# Comparing side-chain swaps in a minibinder for a putative gamma-glutamylcyclotransferase

The target is a putative gamma-glutamylcyclotransferase from Acetobacteraceae, possibly a single domain of the full protein. The site spans several strands, a neighboring helix and a loop, with nonpolar side chains set among many arginines.

Target sequence: MRVFLYGTLLDPRVLAARAGRHGLRGVPAILPGWRRVALRGQPYPTLLRARCHSVHGLVVTLAGAPLRRLHAYEGAAYRLRPVRLRLSRGRLAALAWIAHPALAAAGSPWRTLP

Starting binder, 68 residues: MAPRGRASLDELLEWIDEFVEELREEAEEAAENDEDSSELVRDFEATADYFYSEEFQRELEDLFAAPP

Predicted complex (target, then binder):
């Protein structure tokens, strides 16, 4: 199962800890037609549809226990949704964890803290 | 709590169907306008093959059936 990562799971230490597996490899990918924003009152991001915007992230292939652990970690705020990615060699269908738009702080672009 | 699995699975399957249908419509619209639709057709076919494969559907069912 291909999943697009765009937030806190981009940190390989966070990804490994939450998936319960080291060495998960991502491939750089771009999600056109979306922008990355903060969740209301949370240090985590979500996506909103936005023409002429793109989100940079990683696509990772997940299955079994790592996938189940990440799915549980994302919790009730996020739902898996189909997305169309752009890679260096073309387009690719994948899933992404995206919160309901009502939970988004639309005026607050999300940034990774040091 | 996380055990909204069956309802969440149904929601995702509906989103997948809509997503694939939108790609199909995009490819058809380009063809009807005498535009080169070959890339759009390939993208639609590859996307449908991925999401409707037995392997993907089985993985998805397993993911939403597992207890949190």
């Amino acid at each position: 199962m291909r999943v697009f990562l765009y937030g806190t799971l981009l940190d390989p230490r966070v990804l490994a800890a939450r998936a319960g597996r080291h060495g998960l490899r991502g491939v750089p990918a771009i999600l056109p037609g979306w922008r990355r924003v903060a969740l209301r009152g949370q240090p985590y991001p979500t996506l909103l549809r936005a023409r002429c915007h793109s989100v940079h992230g990683l696509v990772v292939t997940l299955a079994g226990a790592p996938l189940r652990r990440l799915h549980a970690y994302e919790g009730a705020a996020y739902r898996l949704r189909p997305v169309r990615l752009r890679l260096s060699r073309g387009r690719l269908a994948a899933l992404a964890w995206i919160a309901h738009p009502a939970l988004a702080a639309a005026g607050s672009p999300w940034r990774t803290l040091p | 709590m996380a055990p909204r699995g069956r309802a969440s699975l149904d929601e995702l399957l509906e989103w997948i169907d809509e997503f694939v249908e939108e790609l199909r419509e995009e490819a058809e619209e380009a063809a009807e306008n005498d535009e080169d639709s070959s890339e759009l057709v390939r993208d639609f076919e590859a996307t449908a093959d991925y999401f409707y494969s037995e392997e993907f559907q089985r993985e998805l069912e397993d993911l939403f059936a597992a207890p949190p």

The binder's first helix follows the target strand from R79 to R84. Its second reaches target R2, R91, A93 and L95, and its third covers target M1, L67, R68 and H71.

All structures are computed, and every verdict on binding comes from a predicted score for the interface, not a measurement. Each step makes one or two swaps in the reference, the best design so far, and is compared with it.

## Step 1: D to E at position 43

This swap is superior by the score and sets a new reference. On the binder's second helix, D43 forms a salt bridge with target R84 and lies against R91, whereas E43 bridges to both arginines. Glutamate's extra methylene group probably brings the same negative charge within reach of a second partner.

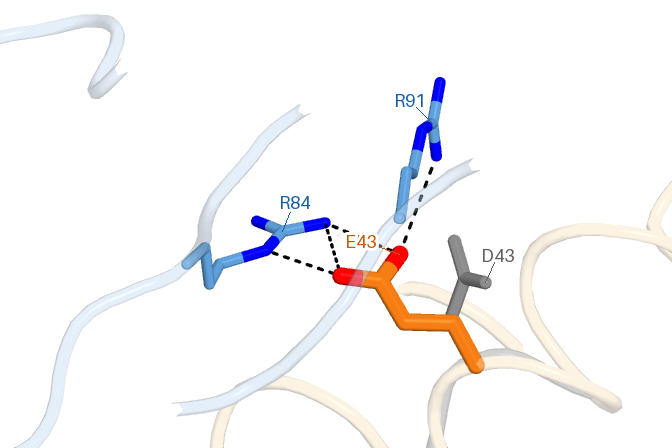
D to E at position 43, with the old side chain in gray, the new one in orange and target R84 and R91 in blue. Each close-up shows one of several predicted models, with close polar atoms joined by dashes; some don't hold up in repeat predictions, and the text doesn't count them.

## Step 2: A to S at position 2, S to Q at position 8

The pair is superior by the score, and both swaps join the reference. Binder position 2, in a loop, makes no lasting target contact either way. On the first helix, Q8 reaches target R79, which S8 does not, while binder F64 loses touch with target L80. The longer glutamine is a plausible cause, though neither swap is tested alone.

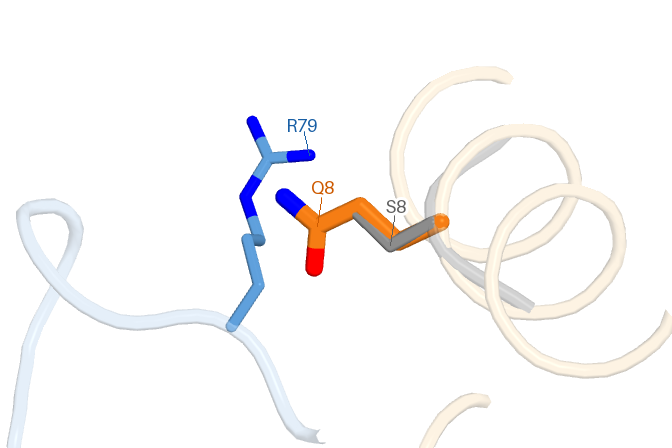
S to Q at position 8, beside target R79.

## Step 3: E to K at position 59, L to K at position 63

With two lysines, the design is far inferior by the score, so the reference stays. On the reference's third helix, E59 touches target M1, A63 and L67 and hydrogen-bonds to the G64 backbone. Binder L63 rests against target L67, R68 and H71. The variant cannot be placed reliably, but added positive charge may suit this arginine-rich site poorly.

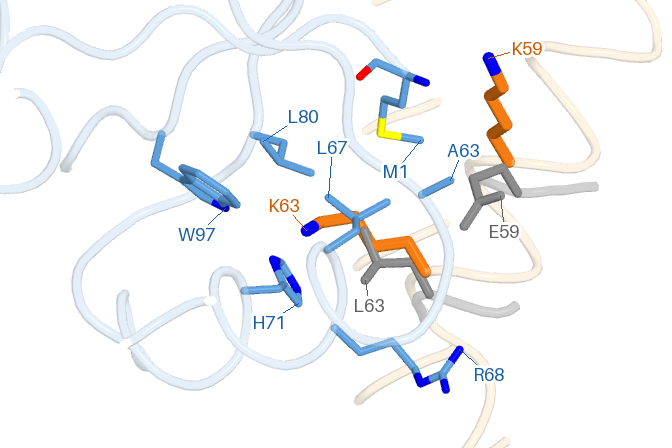
E to K at position 59 and L to K at position 63, overlaid on the reference pose near target M1, A63, L67, R68 and H71.

## Step 4: Q to D at position 8, F to W at position 19

By the score this combination is far inferior, and it is dropped. Binder D8 stays against target R79 and adds a salt bridge. Binder F19 spans target P82, V83, R84 and A93, but W19 retains only P82, while binder L12 gains target R81. The larger ring may fit badly along the strand, although the aspartate could also contribute.

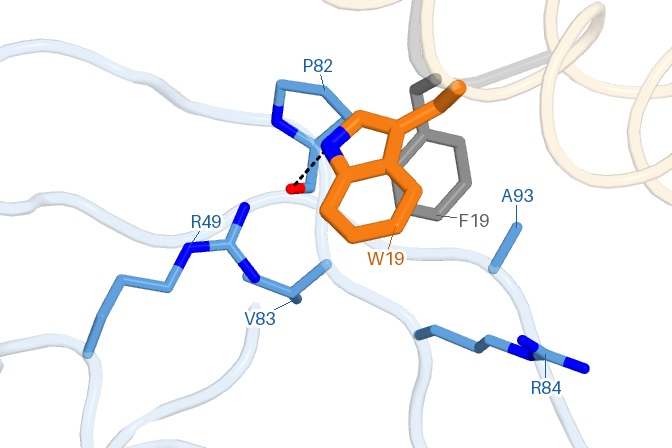
F to W at position 19, with target P82, V83, R84 and A93.

## Step 5: F to V at position 56

Valine leaves the score about level, and the reference is unchanged. Binder F56, on the third helix, lies against target M1 and L95, while the shorter V56 has no stable contact with the target. The contacts do not explain why this loss costs so little.

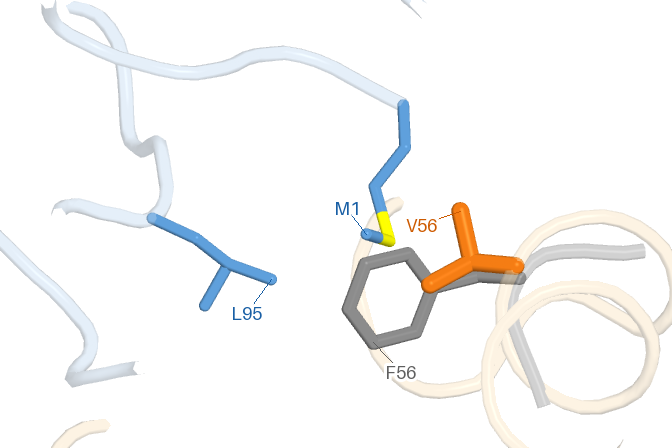
F to V at position 56, near target M1 and L95.

## Step 6: W to Y at position 15, F to L at position 19

These swaps score about the same as the reference and are not kept. Binder W15 covers target R79 through P82, whereas Y15 meets only R81 and P82. Binder L19 holds target P82, V83 and R84 but gives up A93. Binder E11 loses its salt bridge to target R79 as binder E39 gains one to target R91. Smaller side chains apparently cover enough of the strand.

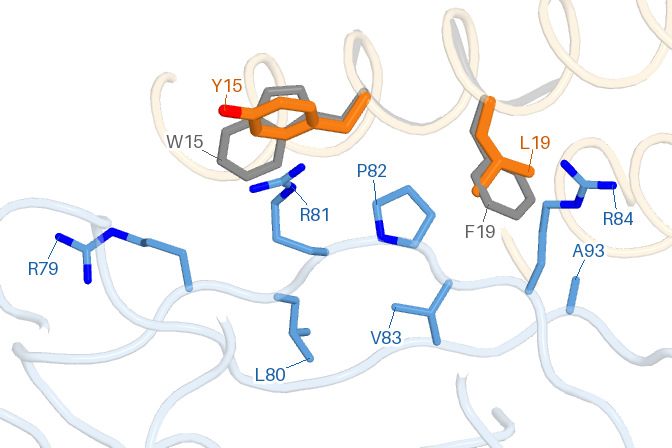
W to Y at position 15 and F to L at position 19, along target R79 to R84 and A93.

## Step 7: L to M at position 23

Methionine is neither clearly superior nor inferior by the score, so leucine stays. Either residue leans on target R84 from the first helix, as expected of similarly sized nonpolar side chains. Elsewhere, binder E39 pairs with target R91, and binder F19 leaves target A93.

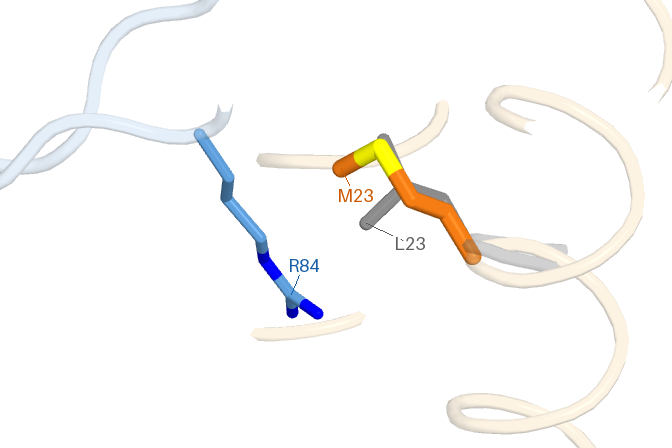
L to M at position 23, next to target R84.

## Step 8: L to D at position 40

The score hardly moves with aspartate, and the reference stands. On the second helix, binder L40 only grazes target R84 and R91. In the variant, binder D40 and E39 both form salt bridges with target R91, and binder L12 reaches target R81. Since binder E43 already pairs with R91, further acids may have little to add.

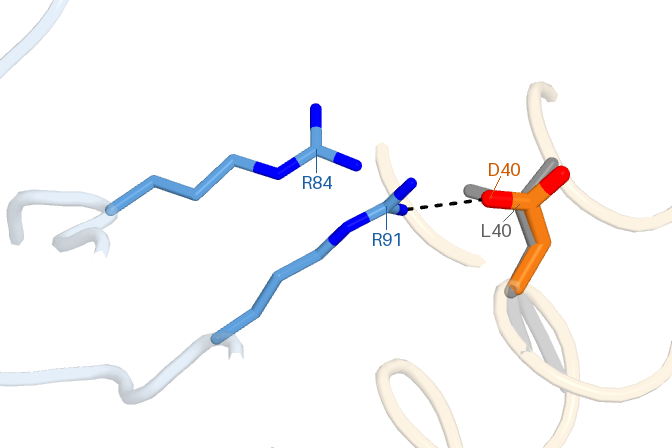
L to D at position 40, with target R84 and R91.

## Step 9: F to V at position 19, A to S at position 66

This variant roughly ties with the reference and is set aside. Binder V19 keeps target P82 and R84 but loses V83 and A93, while binder loop position 66 touches target R68 as either residue. New contacts from binder L12 to target R81 and binder Y50 to target A93 may offset the smaller side chain.

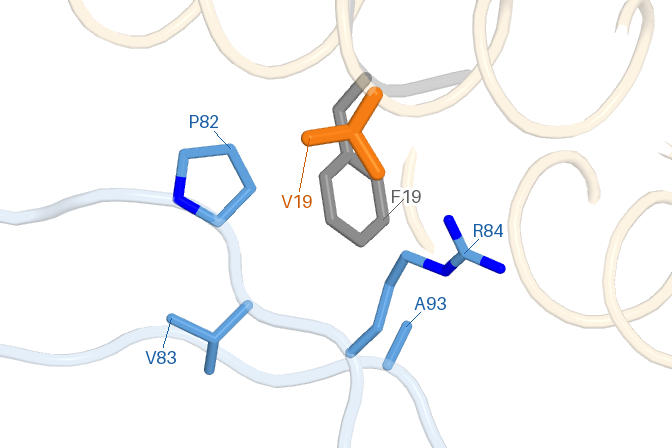
F to V at position 19, facing target P82, V83, R84 and A93.

## Step 10: E to W at position 26, L to F at position 60

Together the swaps are far inferior by the score, and neither is retained. Binder W26 lies against target R84 but cannot make the salt bridge that E26 does, and binder E43 loses its bridge to target R91. Binder F60 adds target L95 to the M1 contact of L60. Lost charge pairing is a likely cause, though crowding by phenylalanine cannot be excluded.

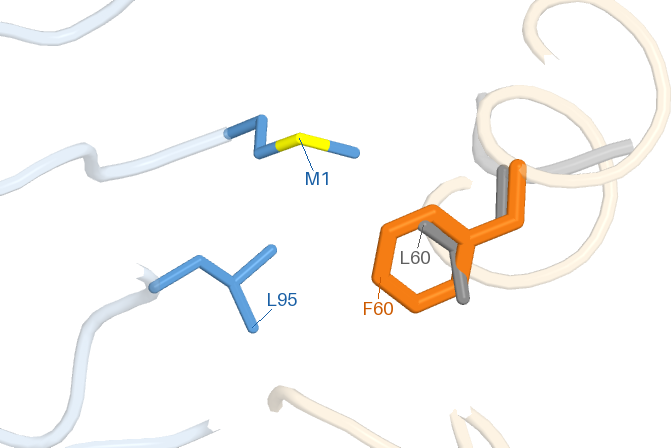
L to F at position 60, beside target M1 and L95.

## Step 11: E to Q at position 11, E to D at position 59

The result is about even by the score, leaving the reference in place. Neutral binder Q11 gives up the salt bridge to target R79 and merely brushes it. The shorter D59 skims target M1, losing A63, L67 and the hydrogen bond to G64. Neither glutamate's contacts therefore seem essential.

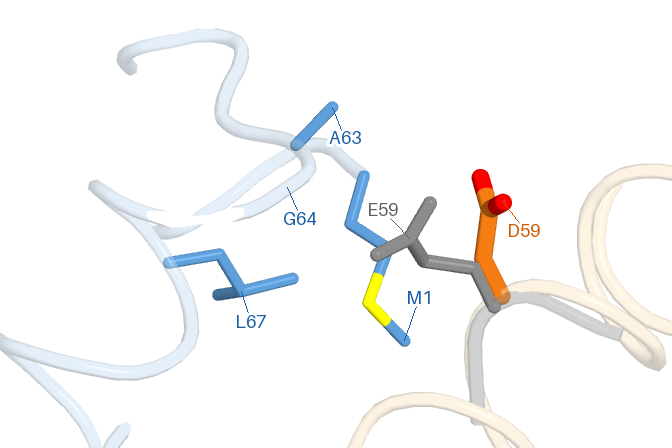
E to D at position 59, with target M1, A63, G64 and L67.

## Step 12: R to E at position 4, W to D at position 15

Little changes in the score, and the pair is not carried forward. Binder position 4 has no persistent target contact in either form. Binder D15 loses target R79 and L80, keeps P82 and forms a salt bridge with R81. Binder E39 also bridges to target R91, while binder F19 loses target A93. Charge pairing may make up for the missing ring.

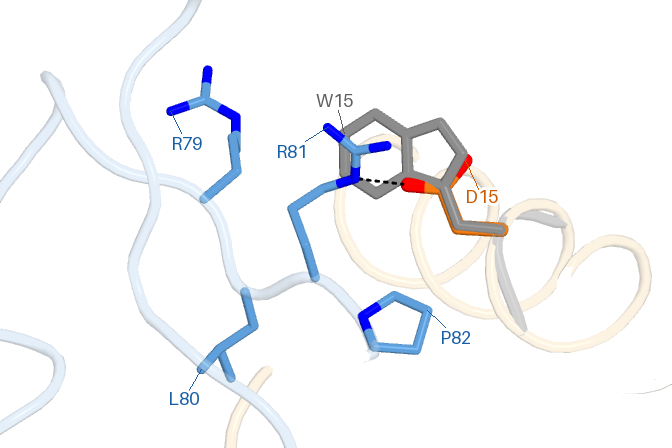
W to D at position 15, along target R79, L80, R81 and P82.

## Step 13: A to K at position 48

Lysine scores on a par with alanine, which remains in the reference. Neither engages the target steadily from this second-helix position, although binder L12 picks up target L95. A positive charge is presumably tolerated here because it sits away from the target's arginines.

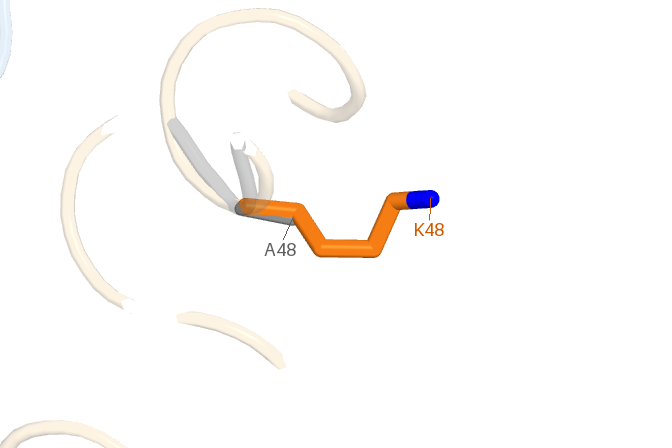
A to K at position 48, with no target residue near enough to show.

## Step 14: F to L at position 51

By the score, leucine makes no clear difference, and the reference holds. Binder F51, on the second helix, sits on a nonpolar patch of target P82, A93 and L95. L51 has only a glancing contact with L95, so the contacts alone would suggest a larger effect.

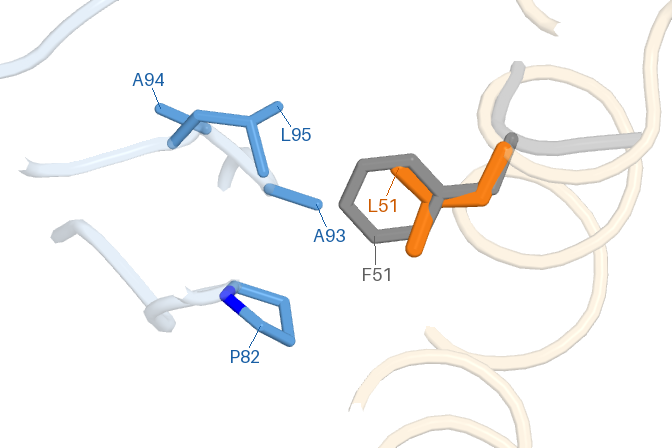
F to L at position 51, near target P82, A93, A94 and L95.

## Step 15: L to W at position 12

This single swap is far inferior by the score and is discarded. Binder L12, on the first helix, touches target L80, and W12 adds L95. However, binder Q8 loses target R79 and binder F19 loses target A93, even as binder E39 bridges to target R91. The bulky ring may disturb how the helix sits along the strand.

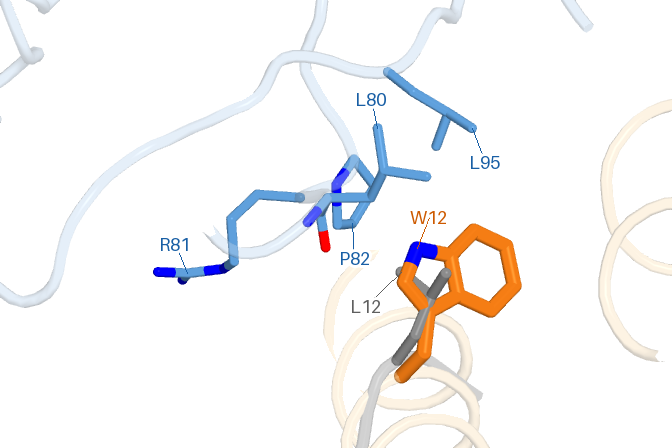
L to W at position 12, among target L80, R81, P82 and L95.

## Step 16: F to A at position 51, L to N at position 63

The variant is far inferior by the score, so the reference continues. Binder A51 scarcely reaches target P82. Binder N63 leaves target H71, touches M1, A63 and L67, and makes backbone-involving hydrogen bonds with G64 and R68. The whole binder shifts: its Q8 and E11 lose target R79, its W15 trades target R81 for H71, and its F19 gains target W34 and R81. Removing two nonpolar side chains at once may leave too little to hold the original pose.

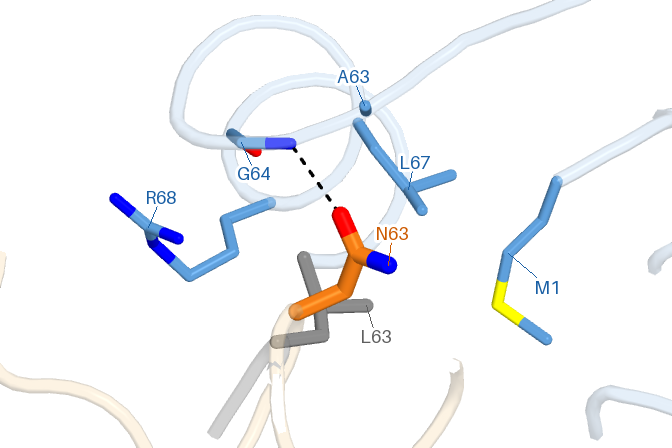
L to N at position 63, with the reference binder overlaid on the new pose near target M1, A63, G64, L67 and R68.

## Step 17: Q to E at position 8, F to R at position 51

This pair is inferior by the score and is not adopted. Binder E8 adds a salt bridge to its contact with target R79, but binder R51 makes no steady contact, vacating the patch of target P82, A93 and L95. Binder Y50 moves its hydrogen bond from the backbone of target R2 to that of M1, and binder F56 loses target L95. Arginine probably suits the nonpolar patch poorly, though its effect is not isolated.

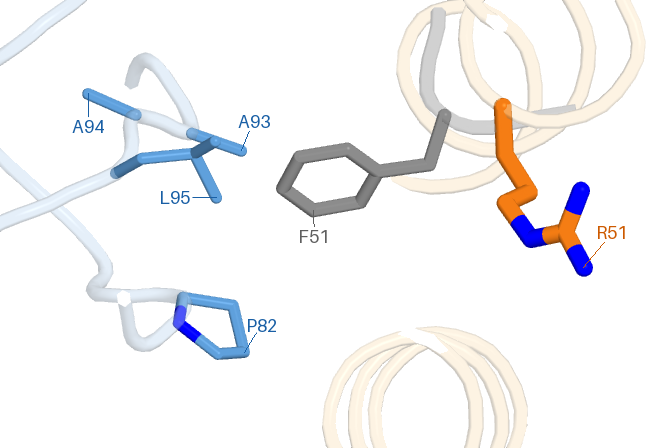
F to R at position 51, with target P82, A93, A94 and L95.

## The final design

The best design overall is the reference from step 2, which is far superior to the start by the score and has a confidently predicted interface. It carries A to S at position 2, S to Q at position 8 and D to E at position 43.

Final sequence: MSPRGRAQLDELLEWIDEFVEELREEAEEAAENDEDSSELVREFEATADYFYSEEFQRELEDLFAAPP

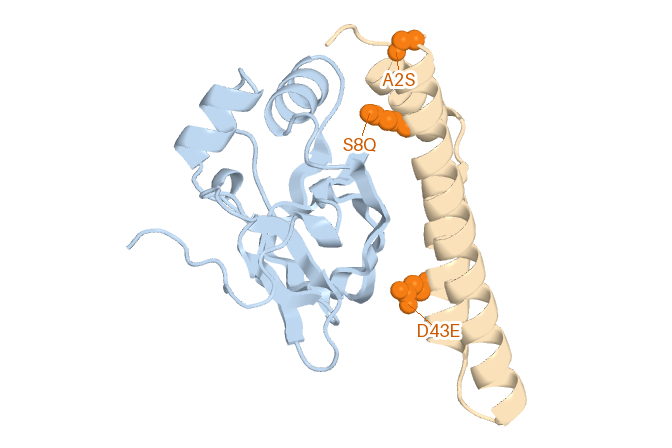
The final complex, with the target in pale blue, the binder in pale orange and side chains that differ from the start as orange spheres.

## What this target wants from a binder

The predictions favor a nonpolar face bordered by acids that reach the target's arginines. The clearest preference is glutamate at binder position 43, pairing with target R84 and R91, alongside binder E26 on R84. Glutamine at position 8, against target R79, is favored together with serine at position 2. Extra salt bridges do not guarantee better predicted binding: an acid at position 40 changes little, and both variants with an acid at position 8 are inferior, though each includes another swap.

In the models, binder positions 12, 15, 16 and 19 cover the strand around target P82, position 51 covers the patch by target L95, and position 63 meets the target helix. Nonpolar side chains suit these places, and moderate size often suffices. Position 19 tolerates leucine or valine, position 51 leucine and position 56 valine, while position 15 accepts tyrosine or even aspartate.

The predictions most directly disfavor tryptophan at position 12. Paired swaps also suggest avoiding tryptophan at position 19, aromatic residues at positions 26 and 60 together, lysines at positions 59 and 63, arginine at position 51, and the simultaneous loss of the large nonpolar side chains at positions 51 and 63.